Biochemist: The binder covers a mostly helical face of acyl carrier protein, where a hydrophobic strip runs between acidic side chains.

The target sequence is MSDSAEKVKKIVVEHLGVEADKVTEEASFIDDLGADSLDIVELVMAFEEEFGVEIPDDAAEKIATVKDAIDYIEANKG

The starting 72-residue minibinder is SPSEVRRIVERYARIAAGIVEDGKDRDSKLIIAFMQMYHALLRYISRERATAIIREQAPRVRAYIPEVDAAQ

Co-folded model of the target and the binder:
Amino acid sequence: MSDSAEKVKKIVVEHLGVEADKVTEEASFIDDLGADSLDIVELVMAFEEEFGVEIPDDAAEKIATVKDAIDYIEANKG
Amino acid sequence: SPSEVRRIVERYARIAAGIVEDGKDRDSKLIIAFMQMYHALLRYISRERATAIIREQAPRVRAYIPEVDAAQ
């Protein structure tokens, strides 16, 4: 388990108020974790701050699962 | 500059309202619009203040969603 995956899951738990055991990599933010589109915006802002990455609007709208977030961050962190 | 910040917020509030009213591809379009607003704000203000503005605008957009209001 990568350091990025650990931090992403912590951020998701904190922002969505979901149980940690529900935050699997396969989990969909909207379908599984109860997020709406605006919750996803808040998550993406938190990811940018934590990891020092920029997540453009077209990339942000493609982030549907926890794994999608982790993969983007791993590919784009310095 | 406060006038640039106000102009950005007003522009994207109008865009977001149009997205909700149209209803098509709402989730992806709202994500795009709000991220565009956030990144535009960051040109002029701190991340903390831009985040606060995004959080202030989000419930206003939720209030415009007809499916939630149509239930009453």

How do they meet?

Structural biologist: The binder's second and third helices lie across target L38, V41, V44 and M45, with polar residues reaching the surrounding carboxylates. Every structure here, and every gain, loss or tie, is a computational estimate rather than a measurement.

Biochemist: Each variant builds on the best design so far, the parent. In binder helix 2, I32 rests against target D57 and E61, and H39 hydrogen-bonds to target E48. Would I32L+H39T mature affinity?

Structural biologist: No, it sharply erodes predicted affinity, and no reliable binding mode emerges. Threonine may be too short to reach target E48, but either substitution could be responsible.

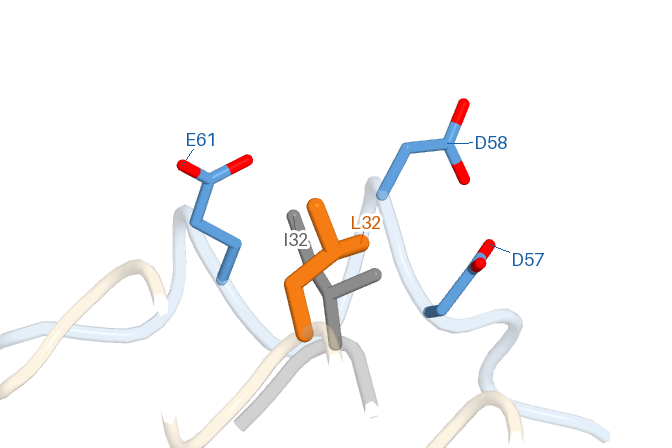
I32L near target D57, D58 and E61, with the old side chain gray, the new one orange and target residues blue. Each close-up shows one of several predicted models, with close polar atoms joined by dashes; the text counts only contacts that most of the models share.

Biochemist: In helix 3, R62 forms salt bridges with target D36 and D39 and touches target L38. Does R62L improve, impair or maintain binding?

Structural biologist: It is predicted to impair it severely. Leucine still touches target L38, but the bridges vanish and binder V61 loses its own contact there. This acidic corner probably needs a positive charge.

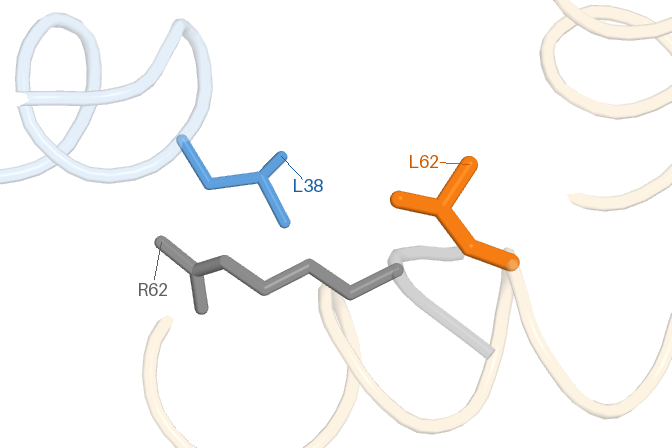
R62L beside target L38, with the parent overlaid on the variant's pose.

Biochemist: I31, in helix 2, nestles among target S37, I40, V41, A60 and E61. How does I31Y stack up against the parent?

Structural biologist: Far behind in the predictions, with no dependable placement on the target. The pocket is probably too tight for a tyrosine ring.

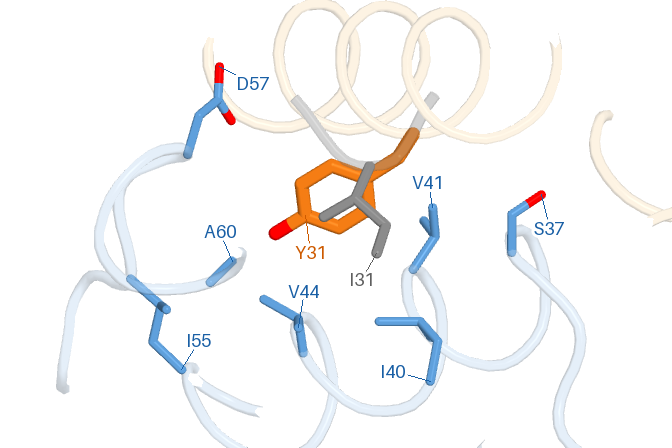
I31Y among target residues including S37, I40, V41 and A60.

Biochemist: I32 touches target D57 and E61, while I54 in helix 3 meets target M45. Is I32L+I54V affinity-maturing?

Structural biologist: No, computed affinity falls steeply. L32 keeps only target D57, whose hydrogen bonds to the binder rearrange, and V54 still reaches target M45. Looser packing at either site could explain it.

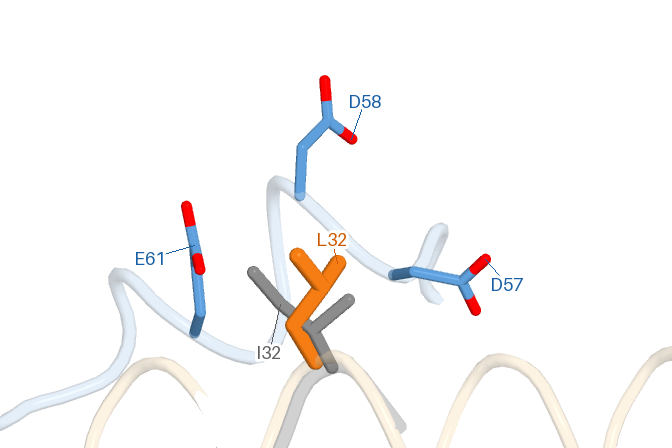
I32L beside target D57, D58 and E61.

Biochemist: S28 in helix 2 touches target E61. R47 in helix 3 pairs with target E48 and leans on E49 beside it. What is your estimate for S28D+R47L?

Structural biologist: Much weaker predicted binding, without a trustworthy complex. Adding an acid while removing a base probably suits this negative surface poorly.

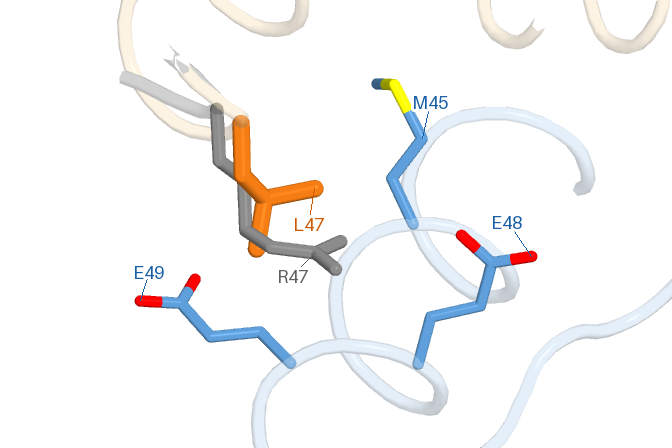
R47L near target M45, E48 and E49, with the variant overlaid on the parent's pose.

Biochemist: D27 in helix 2 touches target S37, and R62 bridges target D36 and D39. Where does D27E+R62Q stand?

Structural biologist: Far behind the parent, as modelled. E27 hydrogen-bonds to the backbone of target S37 and binder M35 reaches target A60, but Q62 has no lasting contact. As with R62L, the lost charge is a plausible cause.

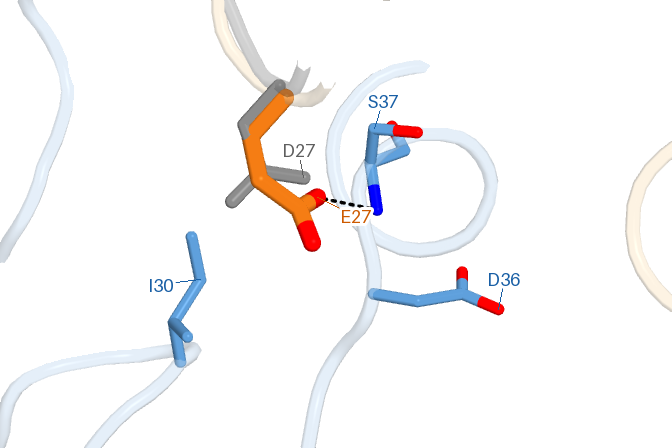
D27E near target I30, D36 and S37.

Biochemist: D27 and I31 both touch target S37, with I31 filling the adjoining pocket. Would D27R+I31F mature affinity?

Structural biologist: No, a large loss is predicted, and the binder finds no convincing position. That fits an aromatic ring crowding the pocket, though the arginine may contribute.

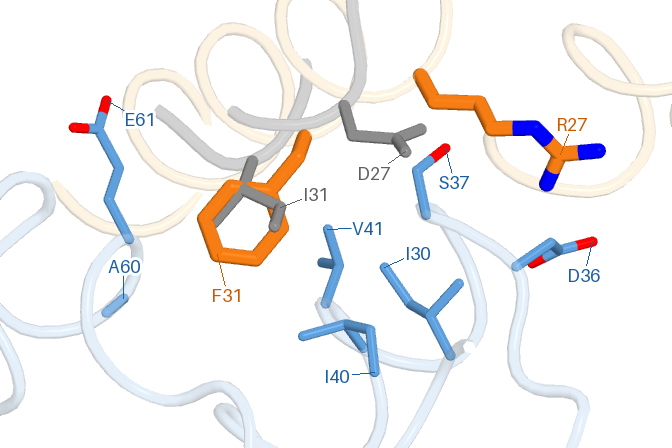
D27R+I31F with target residues including D36, S37, I40 and V41.

Biochemist: Y38 in helix 2 lies against target M45. Does Y38F help, hurt or maintain binding?

Structural biologist: It is expected to maintain it, so the parent stays. F38 still covers target M45, and binder R47 gains a hydrogen bond to that methionine's backbone. The hydroxyl appears dispensable.

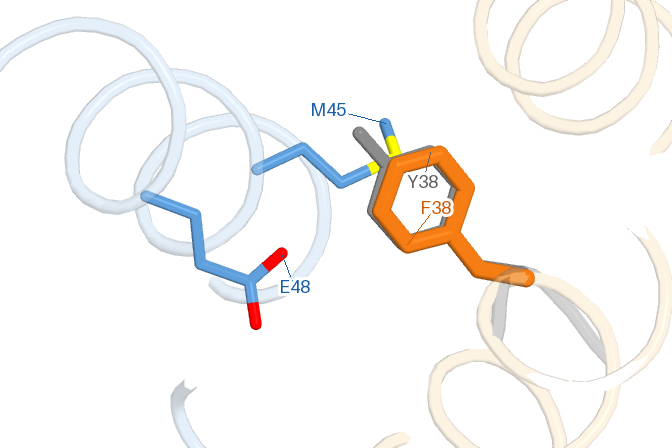
Y38F beside target M45 and E48.

Biochemist: In helix 3, R55 forms a salt bridge with target E42, while Y64 has no persistent target contact. How does R55K+Y64L compare?

Structural biologist: It is predicted to come out ahead, and becomes the parent. K55 touches target E42 without the bridge, L64 stays off the interface, and binder S28 gains a hydrogen bond to target E61. These contacts don't clearly explain the gain, and neither substitution can be credited alone.

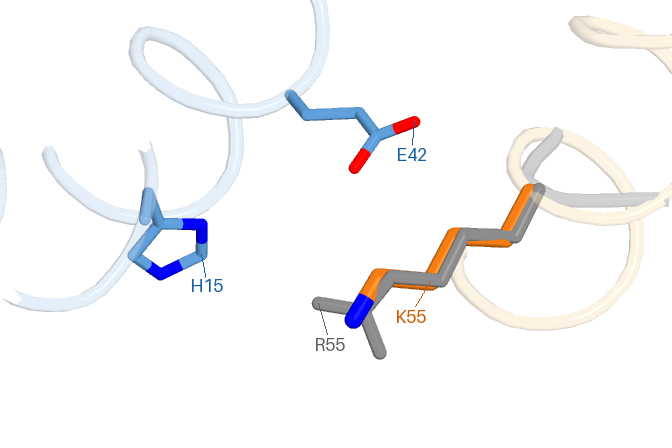
R55K near target H15 and E42.

Biochemist: V9 in helix 1 makes no regular target contact, and A58 in helix 3 sits against target L38. Does V9T+A58K count as maturation?

Structural biologist: No, modelled affinity drops. Yet K58 keeps that contact and adds salt bridges to target D39 and E42, while T9 stays clear. Lysine may be too bulky here, or threonine may weaken the fold.

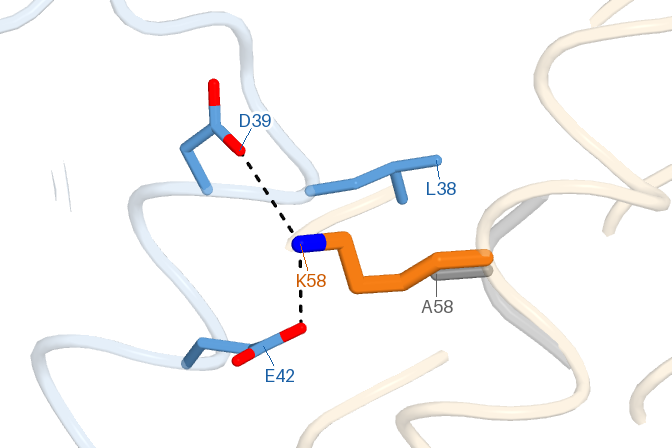
A58K with target L38, D39 and E42.

Biochemist: Back to the Y38 ring on target M45. What do you expect from Y38E?

Structural biologist: Severely impaired binding is predicted, with no credible docked arrangement. Since phenylalanine is tolerated, the likely problem is trading a ring for a charge near target M45 and the acidic E48.

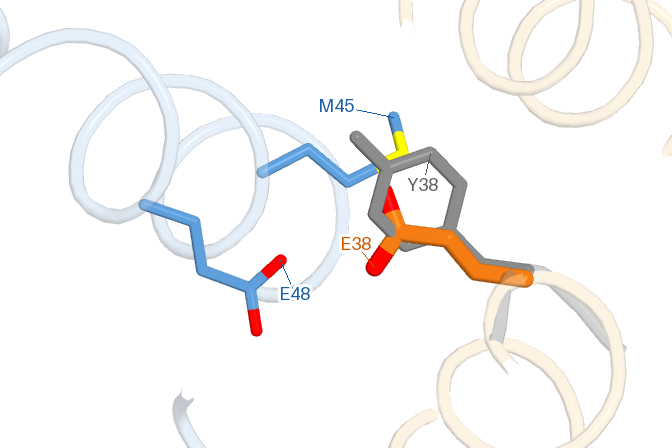
Y38E near target M45 and E48, with the variant superposed on the parent's pose.

Biochemist: A58 touches only target L38. How does A58N alone measure up?

Structural biologist: Behind the parent, by prediction, despite new hydrogen bonds to target E42 and the backbone of target L38. Both replacements at 58 suggest that extra polar contacts don't repay the cost of burying a larger, polar group.

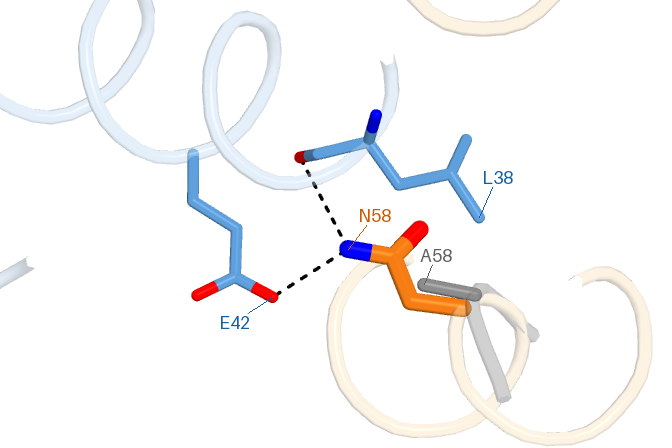
A58N beside target L38 and E42.

Biochemist: L30 in helix 2 grazes target S37, L38 and V41, and K55 touches target E42. Would L30Q+K55R raise affinity?

Structural biologist: No, computed affinity drops sharply. Q30 hydrogen-bonds to target S37 and R55 regains its bridge, but binder D27 loses target S37, and binder F34 and V61 lose target L38. L30 may support that packing, although its effect isn't isolated.

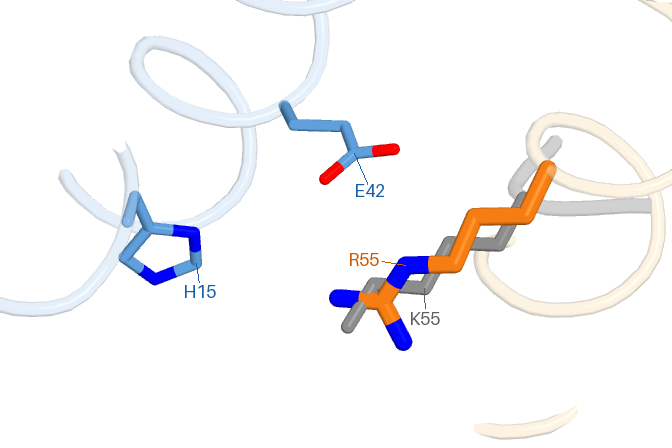
K55R near target H15 and E42.

Biochemist: I31 sits against target I40 and V41, and Y38 covers target M45. Your estimate for I31E+Y38L?

Structural biologist: A heavy predicted loss, with no well-defined complex. Burying a carboxylate in the pocket is probably costly, and losing the ring may add to that.

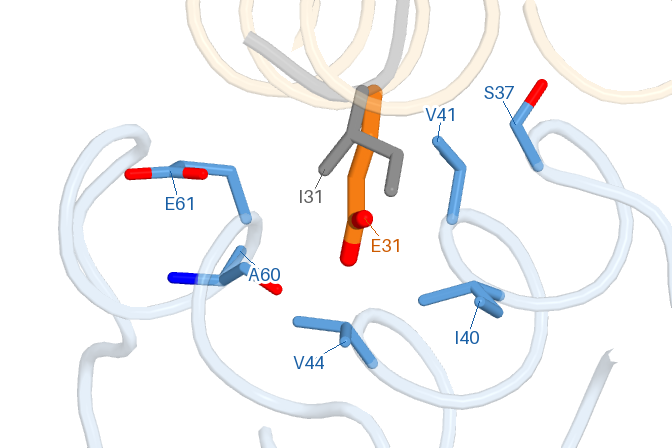
I31E near target I40, V41, A60 and E61, with the variant placed on the parent's pose.

Biochemist: P59, in helix 3, has no sustained contact with the target. How does P59A stack up?

Structural biologist: Ahead in the predictions, so it is carried forward. A59 also stays off the target, but binder R62 adds a salt bridge to target E42, and binder S28 settles against target E61. Proline interrupts helical hydrogen bonding, so alanine may steady the helix that presents R62.

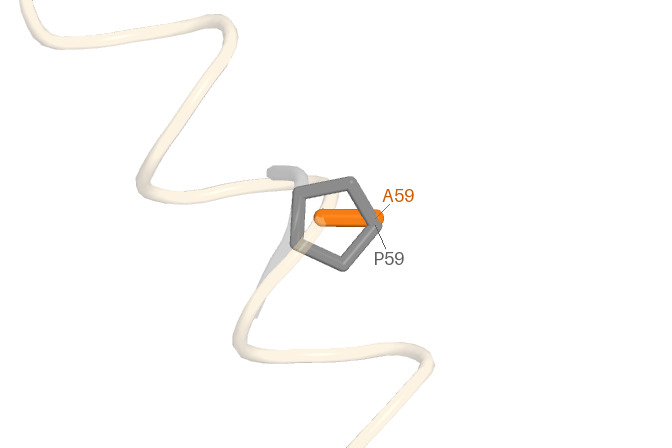
P59A, with no target residue near enough to draw.

Biochemist: I31 still fills its pocket by target I40 and V41, while R47 now just touches target E49. Is I31V+R47S a maturing change?

Structural biologist: No, expected affinity erodes greatly, and the binding mode becomes uncertain. Valine may underfill a pocket that seems sized for isoleucine, and serine removes a charge near the target's acids.

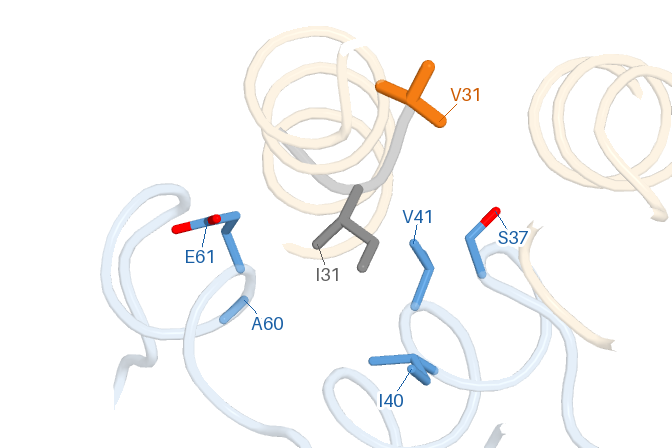
I31V near target S37, I40, V41 and A60, with the variant overlaid on the parent's pose.

Biochemist: F34 in helix 2 covers target L38 and V41, and R47 meets target E49. Does F34K+R47E improve, impair or preserve binding?

Structural biologist: It is predicted to impair it badly. The binder sits differently, and neither new residue holds a target contact. Lost hydrophobic packing and charge repulsion are both plausible causes.

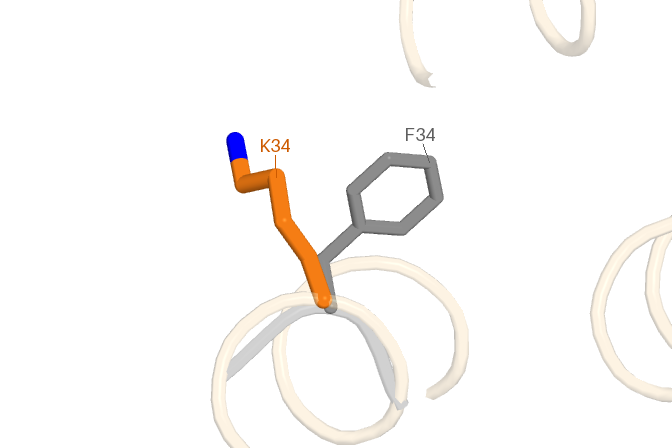
F34K, with the parent superposed on the variant's pose and no target residue close enough to show.

Biochemist: Q36 in helix 2 hydrogen-bonds to target D57. Where does Q36K land against the parent?

Structural biologist: Roughly level in predicted binding, so it isn't kept. Lysine makes a salt bridge with target D57, apparently an even trade for the hydrogen bond.

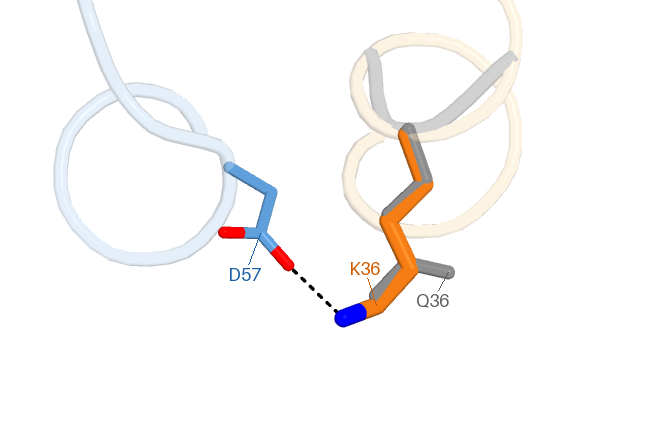
Q36K beside target D57.

Biochemist: Which design comes out best overall?

Structural biologist: The one carrying R55K+P59A+Y64L, which is predicted to be far better than the start and has a confidently modelled interface.

Its sequence is SPSEVRRIVERYARIAAGIVEDGKDRDSKLIIAFMQMYHALLRYISRERATAIIKEQAARVRALIPEVDAAQ

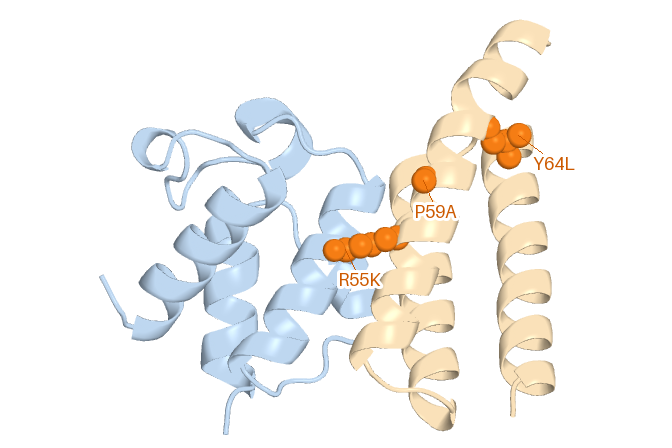
The final complex, with the target pale blue, the binder pale orange and the R55K+P59A+Y64L side chains as orange spheres.

Biochemist: So what does this target want from a binder?

Structural biologist: The predictions favor a closely fitted hydrophobic center: isoleucine at binder position 31, an aromatic ring at 38 over target M45, and a small residue at 58 against target L38. Binder F34, M35 and I54 complete that surface, though none is changed alone.

Around it, they favor arginine at 62 facing target D36, D39 and E42, on a helix free of proline at 59. Either glutamine or lysine serves at 36, and K55 with L64 is favored as a pair. They disfavor bulky rings at 31, an acid at 38, loss of the charge at 62, and larger polar residues at 58, even when those add hydrogen bonds or salt bridges.